The target is a DUF306 domain-containing protein from Acinetobacter, and the sequence shown may be a single domain of it.

Target sequence: MKIKYLVLALLPLSLMACHKMQNETDNVVSQVNTSAEENLSEYNWTYQGAKASKPLVLSFAADQKLSIETGCNSQGGTWKVEGNTIVTSPLVSTLMACVDNDLKKQEDLSIEVFSEKKVPFEISTVNDQAILTVTDSKGQKHVFAGTKLSANS

Starting minibinder, 94 residues: SLRRYYNYVMRRVLRINNRILRYFNQIMGSPHSEEDMRELEKLQIQLKDLIVKLIRKLDQLDEQPTEEILDEIVKIAEEMEKILDKIEKVLRRN

Predicted starting complex, target first:
Amino acid sequence: MKIKYLVLALLPLSLMACHKMQNETDNVVSQVNTSAEENLSEYNWTYQGAKASKPLVLSFAADQKLSIETGCNSQGGTWKVEGNTIVTSPLVSTLMACVDNDLKKQEDLSIEVFSEKKVPFEISTVNDQAILTVTDSKGQKHVFAGTKLSANS
Amino acid sequence: SLRRYYNYVMRRVLRINNRILRYFNQIMGSPHSEEDMRELEKLQIQLKDLIVKLIRKLDQLDEQPTEEILDEIVKIAEEMEKILDKIEKVLRRN
């Protein structure tokens, strides 16, 4: 067996269900941000750009945990919405050896777009498909298709 | 013997891999300040560069196992261990 494949870190996903409930009900001013955060959290978002052997998938968990699956590695940080932007922390990552060039590009893209950034975004619906469009720091747009997170029954 | 040295080097590489697995779980399992996350991200970038070098040397070792290639792998491993020590120090602040 080739030792280079032993640098496999199949890391647990960060769905720790400890979230802070804030029931300071006030209401109207925050409505837009709350609605956008609920929409972001309702889906897994799959990148619709260049295809690779494994998808690039974003998850904006309700406890403000940002998780990104790049195909080779898992990345994590925090997120919040400010106006029409997603504000992100620096990202940390698993360090699997990534030999597939297209997956390396997905990993680089994820960091360029989402590591410690203020990311303009828009959520729309096209033929009942949720679409997330983000604008990176170079002004380029990236499109993700939403898959609704189902309640596990 | 070359076989003993090979086994020693491979065990050291495996221990580095286990340390890498351990710190990610620790980072993702608790909150960290943005300053600490920024430092951890910088250290991960350095570590990633060394992983690429390590993989290239492991490929060379698979094709032709020599003491010279093992020595190079040890040097890379020593650099990786220094970075892992720094990462673990950052994590102890929490």

Every structure and every binding outcome described here comes from computation; none has been measured in a laboratory.

Variant 1: Tyr23Phe and Lys48His

This variant makes two replacements in the starting design, the first incumbent: Tyr23Phe in the binder's first helix and Lys48His in its second. It is predicted to bind more weakly than the incumbent, which stays in place.

In the incumbent, the binder's Tyr23 lies against the target's Leu95. The binder's Lys48 touches the same leucine and also forms a salt bridge with the target's Glu107. For the variant, the model gives no reliable placement at the interface, so there are no new contacts to compare. One plausible factor is charge: lysine is reliably positive, whereas histidine is mostly neutral near physiological pH and would pair less well with Glu107. Because the two replacements arrive together, the loss cannot be assigned to either one.

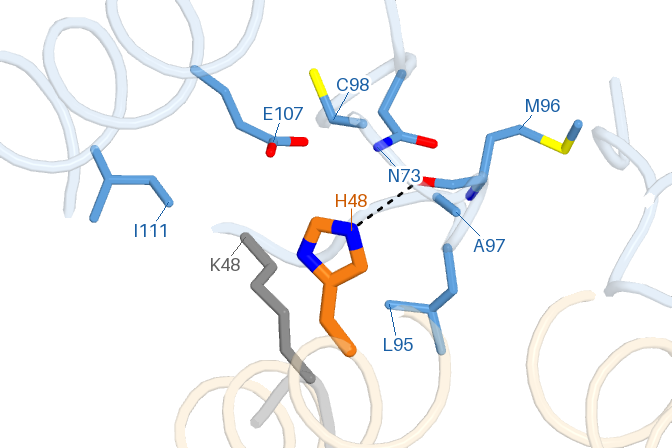
Close-up of Lys48His, with the old side chain in gray, the new one in orange and the target's residues, including Leu95 and Glu107, in blue. In every panel, a dashed line is a polar contact in that particular model; the discussion ignores those that don't recur across predictions.

Variant 2: Met37Arg and Glu41Gln

Here two residues in the binder's second helix change, Met37Arg and Glu41Gln. The variant is expected to bind about as well as the incumbent, and the starting design is retained.

The binder's Met37 rests on the target's Pro90 and Val92. Arg37 keeps both contacts and adds a side-chain hydrogen bond to the backbone of the target's Gly76. At the other position, Glu41 touches Pro90 and hydrogen-bonds to Ser115 of the target. Gln41 keeps the Ser115 bond, gives up Pro90, and gains both packing and a backbone-directed hydrogen bond at Leu91.

Elsewhere, the binder's Met28 and Lys48 each gain a contact with the target's Ser93, while Gln44 loses Val92, Ile51 loses Leu95 and Ile55 loses Ala97. The likely reading is that polar gains and nonpolar losses roughly cancel.

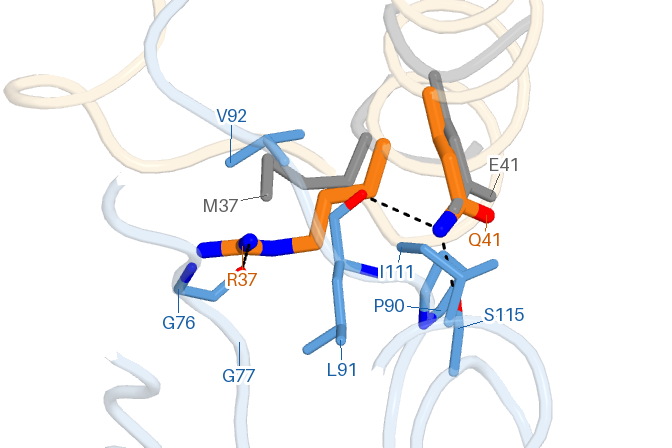
Close-up of Met37Arg and Glu41Gln, with the target's Gly76, Pro90, Leu91, Val92 and Ser115 among the residues drawn.

Variant 3: Arg38Phe

A single replacement, Arg38Phe, alters the middle of the interface on the binder's second helix. The variant underperforms the incumbent in silico, and the starting design is kept once more.

In the incumbent, the binder's Arg38 forms a salt bridge with the target's Glu116. The model finds no dependable pose for the phenylalanine version, so what Phe38 would touch is unknown. The probable reason for the loss is simple: phenylalanine is uncharged and cannot replace the ionic pairing with Glu116. As this is the only change, the predicted loss belongs to position 38.

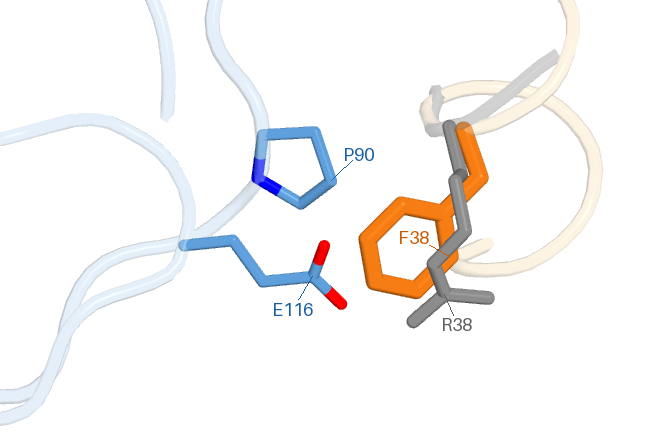
Close-up of Arg38Phe, with the variant laid onto the earlier design's pose and the target's Pro90 and Glu116 drawn.

Variant 4: Glu34Ile and Ile55Val

This variant combines Glu34Ile, near the start of the binder's second helix, with Ile55Val, further along the same helix. It is predicted to bind far more tightly than the starting design and becomes the new incumbent, so both replacements are carried forward.

Before the change, the binder's Glu34 sits close to the target's Glu116, placing two negative charges near each other. Ile34 instead packs against the target's Pro90. At position 55, isoleucine lies against Ala97 of the target, and the smaller valine keeps only a marginal contact there.

Other parts of the interface move too. The binder's Glu41 gains Leu91, Ile45 gains Ile111 and Lys48 gains a hydrogen bond to Ser93, while Leu14 loses Leu6 and Leu21 loses Ala9. Relief of the repulsion at Glu116 is a reasonable explanation for the large gain, but the two replacements are not tested apart.

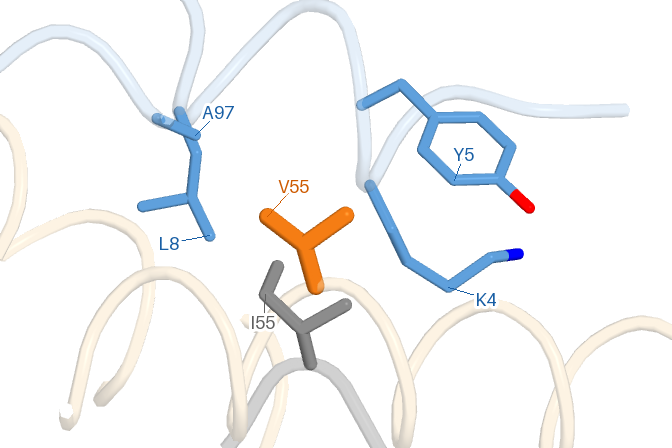
Close-up of Ile55Val, with the target's Ala97, Lys4, Tyr5 and Leu8 drawn.

Variant 5: Leu21Asn

Leu21Asn places a polar side chain on the binder's first helix. Its predicted affinity is essentially unchanged from that of the incumbent, which remains the design from variant 4.

In that incumbent, the binder's Leu21 has only a slight contact with the target's Leu10 and Leu11. Asn21 packs on Leu10. With so little contact to begin with, the position probably contributes little, which would explain why exchanging a nonpolar residue for a polar one has no clear effect.

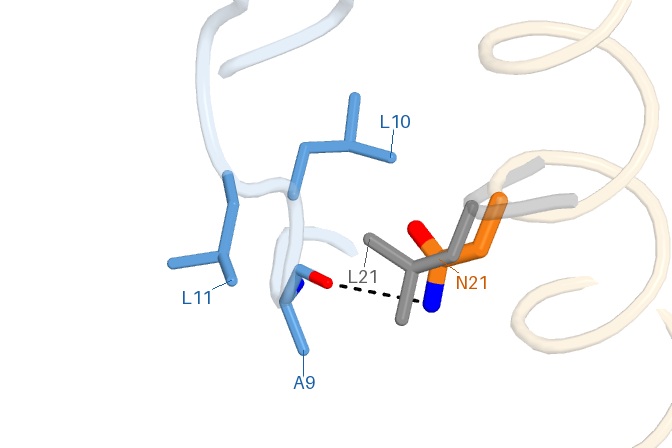
Close-up of Leu21Asn, with the target's Ala9, Leu10 and Leu11 drawn.

Variant 6: Glu41His and Lys48Asn

Two charged residues on the binder's second helix are replaced, Glu41His and Lys48Asn. The combination is expected to reduce affinity severely, and the incumbent is unchanged.

The binder's Glu41 packs on the target's Pro90 and Leu91, and its side chain hydrogen-bonds to the backbone of Leu91 and to Ser115. Lys48 forms a salt bridge with Glu107, touches Leu95 and hydrogen-bonds to Ser93. The variant has no trustworthy modelled pose, so the fate of these contacts cannot be followed. Asparagine carries no charge and so cannot restore the ionic pairing with Glu107, a likely contributor. How much of the loss comes from His41 is not resolved.

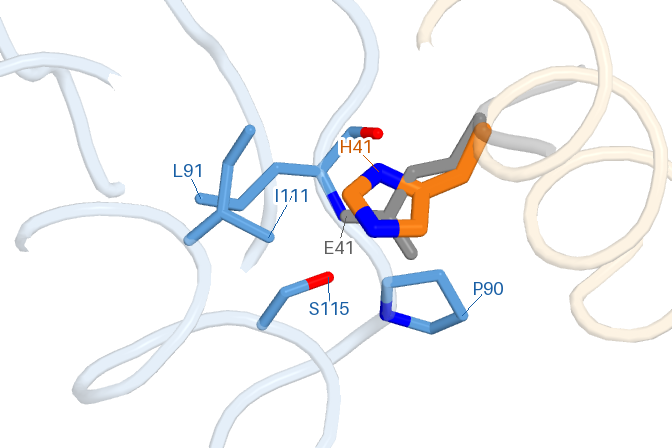
Close-up of Glu41His, with the target's Pro90, Leu91, Ile111 and Ser115 drawn.

Variant 7: Ser1Asp and Phe24Met

This variant pairs Ser1Asp, at the binder's first residue, with Phe24Met in the first helix. It outperforms the incumbent in silico by a plain margin and takes its place, with both replacements kept.

Residue 1 has no lasting contact with the target either before or after the change. At position 24, the binder's phenylalanine lies on the target's Ser93 and Thr94, whereas methionine lies on Thr94 and Leu95. A nonpolar side chain without a rigid aromatic ring may suit this patch better. The contacts point towards position 24, but the pairing with Ser1Asp means that the credit is not strictly isolated.

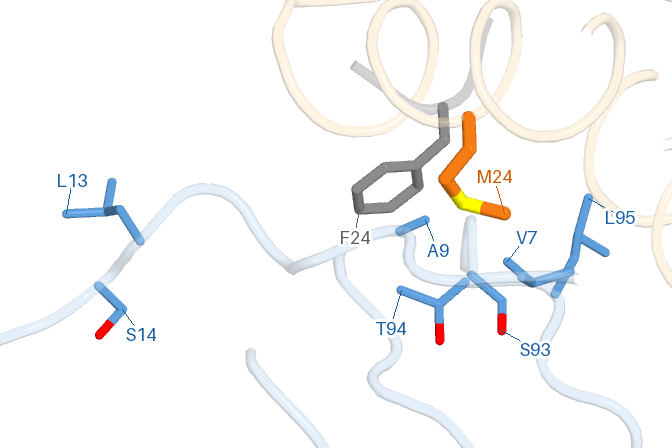
Close-up of Phe24Met, with the target's Ser93, Thr94, Leu95 and Val7 among the residues drawn.

Variant 8: Met24Arg and Leu47Glu

Here a charged residue enters each helix of the binder: Met24Arg in the first and Leu47Glu in the second. The variant is predicted to bind much more weakly, and the incumbent from variant 7 stays.

The binder's Met24 packs on the target's Thr94 and Leu95, and its Leu47 also packs on Leu95. No reliable pose emerges for the variant. The plausible difficulty is polarity, since both replacements bring a charge to positions that had been resting on nonpolar Leu95. The data do not show which of the two does more harm.

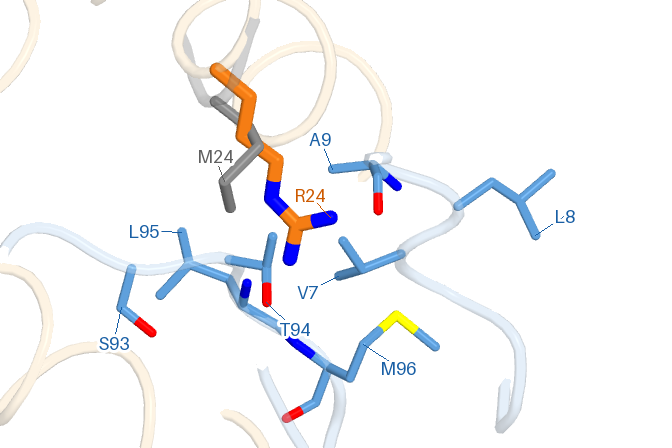
Close-up of Met24Arg, with the variant laid onto the earlier design's pose and the target's Thr94, Leu95 and Val7 among the residues drawn.

Variant 9: Met24Val

Position 24 on the binder's first helix changes again, this time alone, as Met24Val. The replacement is predicted to strengthen binding by a plain margin, and the variant becomes the incumbent.

Valine touches the same target residues as methionine did, Thr94 and Leu95. The one listed difference lies on the other helix, where the binder's Met37 gains a contact with the target's Ser89. A compact nonpolar side chain appears to be enough at position 24, although the nearly identical contacts do not fully explain the improvement. As a single replacement, Met24Val can be credited with the predicted gain.

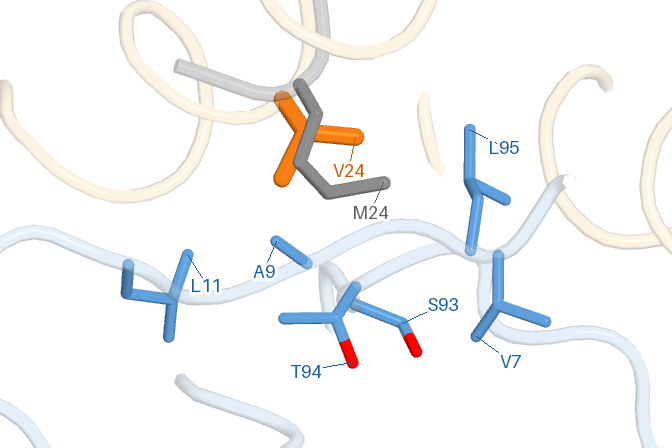
Close-up of Met24Val, with the target's Thr94, Leu95, Ser93 and Val7 among the residues drawn.

Variant 10: Ile20Phe and Val52Trp

Two larger aromatic residues enter the binder, Ile20Phe in the first helix and Val52Trp in the second. The variant is expected to bind far more weakly than the incumbent, which is retained.

The binder's Ile20 packs on the target's Leu95, but Phe20 scarcely meets it. Val52 has only slight contact with Cys98 and Val99, while Trp52 packs on Val99. Elsewhere, Met37 loses Ser89, and Lys48 loses its hydrogen bond to Ser93 and its packing on Glu107. The added bulk may disturb the fit between the helices and the target, with the new Val99 contact not making up for it. The two replacements cannot be separated.

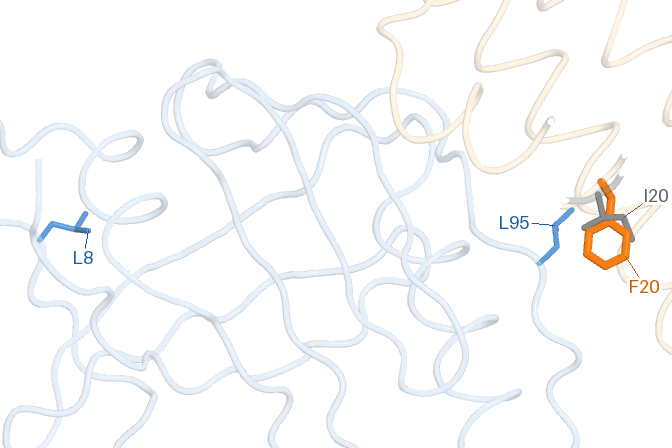
Close-up of Ile20Phe, with the target's Leu8 and Leu95 drawn.

Variant 11: Ile20Leu and Ile34Arg

This variant joins Ile20Leu in the binder's first helix to Ile34Arg in its second. Its computed binding is about level with the incumbent's, and nothing is carried forward.

Leu20 rests on the target's Val7 instead of Leu95. Ile34 packs on Ser89 and Pro90; Arg34 keeps Pro90, forms a salt bridge with Glu116 and hydrogen-bonds through its side chain to the backbone of Thr88. The binder's Met37 loses Ser89. Arginine's positive charge suits the nearby glutamate, and that gain may offset the nonpolar contacts given up.

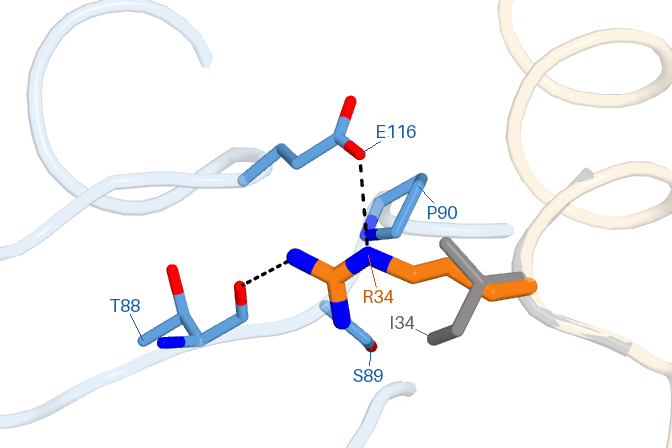
Close-up of Ile34Arg, with the target's Thr88, Ser89, Pro90 and Glu116 drawn.

Variant 12: Ile27Leu and Lys48Phe

The replacements are Ile27Leu in the binder's first helix and Lys48Phe in its second. Together they are predicted to weaken binding greatly, so the incumbent stands.

The binder's Ile27 packs on the target's Val92. Lys48 again supplies the salt bridge with Glu107, the hydrogen bond to Ser93 and packing on Leu95. The variant's pose is too uncertain to read. Phenylalanine could still offer a nonpolar surface to Leu95, but it has no charge for Glu107, which probably matters. Any share owed to Leu27 remains open.

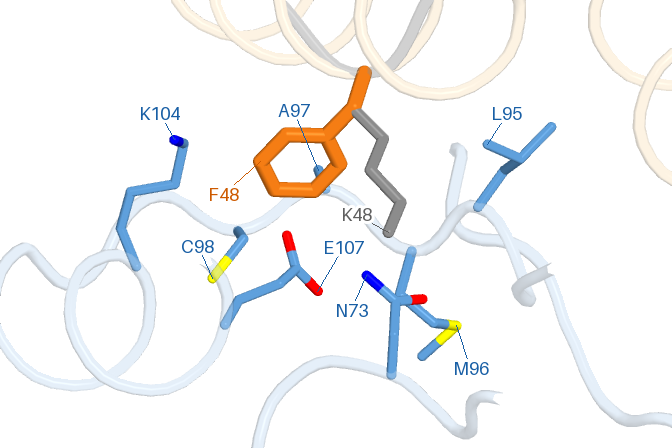
Close-up of Lys48Phe, with the variant laid onto the earlier design's pose and the target's Leu95, Lys104 and Glu107 among the residues drawn.

Variant 13: Asn17Val and Asp62Tyr

Asn17Val changes the binder's first helix, and Asp62Tyr lies near the far end of the second. The variant is predicted to bind about as tightly as the incumbent, which is kept.

The binder's Asn17 packs on the target's Leu6, and Val17 has no lasting contact. Asp62 meets Met1 and Lys4 only slightly, and Tyr62 holds neither. The loss of these contacts without a clear penalty suggests that neither contributes much to the prediction, though opposing effects within the pair cannot be excluded.

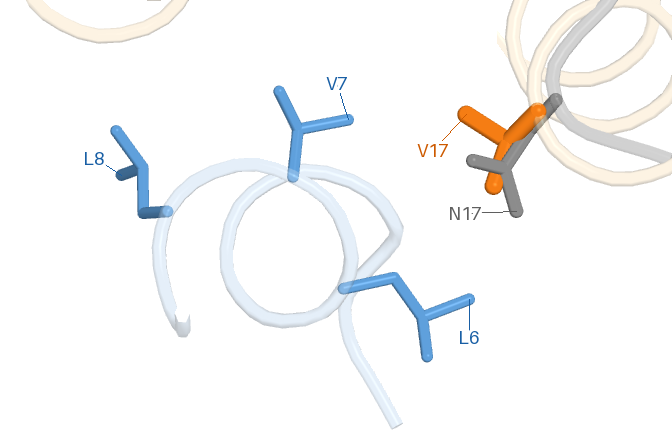
Close-up of Asn17Val, with the target's Leu6, Val7 and Leu8 drawn.

Variant 14: Asn25Arg and Lys48Leu

Asn25Arg alters the binder's first helix and Lys48Leu the second. This pair underperforms the incumbent in silico by a wide margin, and the incumbent does not change.

Asn25 has no steady contact with the target, whereas Lys48 holds Glu107, Ser93 and Leu95. The model again offers no dependable pose. Leucine is nonpolar and cannot form the salt bridge with Glu107, so position 48 is the likelier source of the loss, although Arg25 is not cleared.

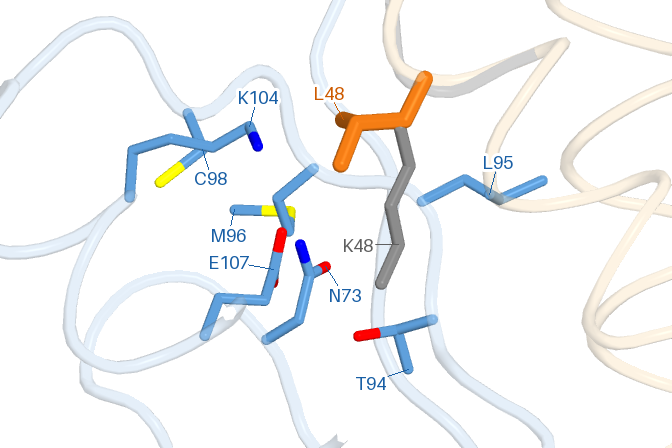
Close-up of Lys48Leu, with the variant laid onto the earlier design's pose and the target's Leu95, Lys104 and Glu107 among the residues drawn.

Variant 15: Leu47Tyr and Leu58Tyr

Two leucines on the binder's second helix become tyrosines, Leu47Tyr and Leu58Tyr. The variant is expected to reduce affinity, and the incumbent is retained.

Position 47 packs on the target's Leu95 before and after, and position 58 likewise stays on Ile3. The contacts therefore do not explain the result. Tyrosine's greater size and its polar hydroxyl group may fit less comfortably, but that is only a possibility, and the two positions are not separated.

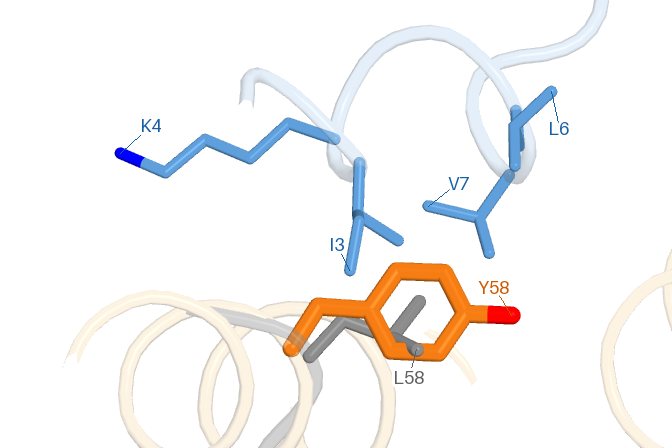
Close-up of Leu58Tyr, with the target's Ile3, Lys4, Leu6 and Val7 drawn.

Variant 16: Ile27Val and Gln44Glu

The final pair is Ile27Val in the binder's first helix and Gln44Glu in its second. It is predicted to bind much more weakly than the incumbent, which remains the design from variant 9.

Ile27 packs on the target's Val92, but Val27 has no steady contact. Gln44 packs on Ser93 and Leu95, and its side chain hydrogen-bonds to the backbone of Ser93; Glu44 retains only a slight touch on Leu95. The binder also shifts its modelled pose, and Met37 loses Ser89. Glutamate's added negative charge may be poorly suited to this site, but the shift and the paired replacements prevent a firm assignment.

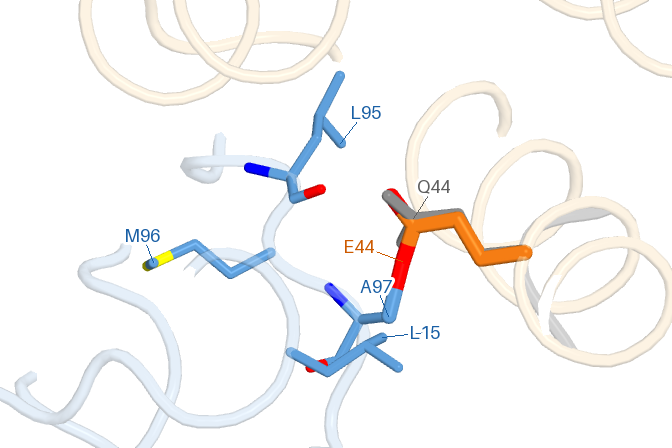
Close-up of Gln44Glu, with the old binder laid onto the new pose and the target's Leu15, Leu95, Met96 and Ala97 drawn.

The final design

The best design overall is variant 9. It differs from the starting design by Ser1Asp, Phe24Val, Glu34Ile and Ile55Val, and is predicted to bind far more tightly.

Final sequence: DLRRYYNYVMRRVLRINNRILRYVNQIMGSPHSIEDMRELEKLQIQLKDLIVKLVRKLDQLDEQPTEEILDEIVKIAEEMEKILDKIEKVLRRN

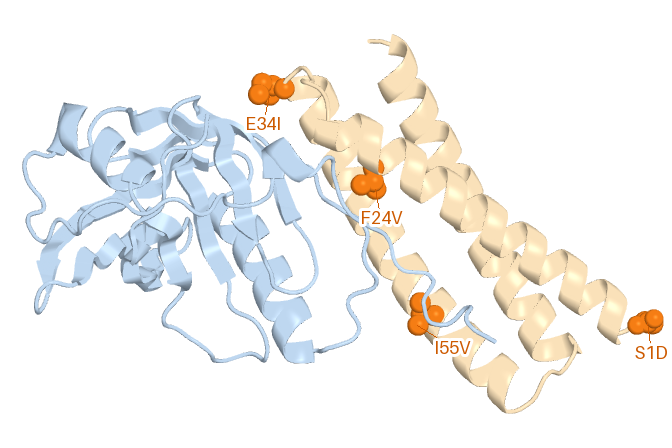
The whole final complex, with the target in pale blue, the binder in pale orange and the side chains that differ from the start as orange spheres.

What this target wants from a binder

The predictions favor two helices that combine nonpolar packing with a few well-placed polar contacts. On the first helix, Met10, Val13 and Leu14 cover the target's Ile3, while Ile20 and Val24 meet Leu95 and Ile27 meets Val92. Position 24 favors a compact nonpolar residue: valine outranks methionine directly, and the pair containing arginine fares badly. Position 20 seems to accept leucine, while phenylalanine appears only in a losing pair. Both pairs that alter Ile27 lose heavily, so keeping it is prudent though its own role is unproven.

On the second helix, position 34 is best kept free of negative charge near the target's Glu116; isoleucine and arginine both appear workable. Arg38 should stay positive for the same glutamate, though only phenylalanine is tested there. Lys48, facing Glu107, is the position to protect most: histidine, asparagine, phenylalanine and leucine all appear in losing pairs, though never alone. Leu47 favors a nonpolar side chain on Leu95, with both of its replacements also in losing pairs. Glu41 tolerates glutamine, which keeps the hydrogen bonds to Leu91 and Ser115, while histidine is doubtful. Gln44 is best left neutral, with the same caution about paired changes. Positions 21 and 17 look permissive, and effort is better spent elsewhere.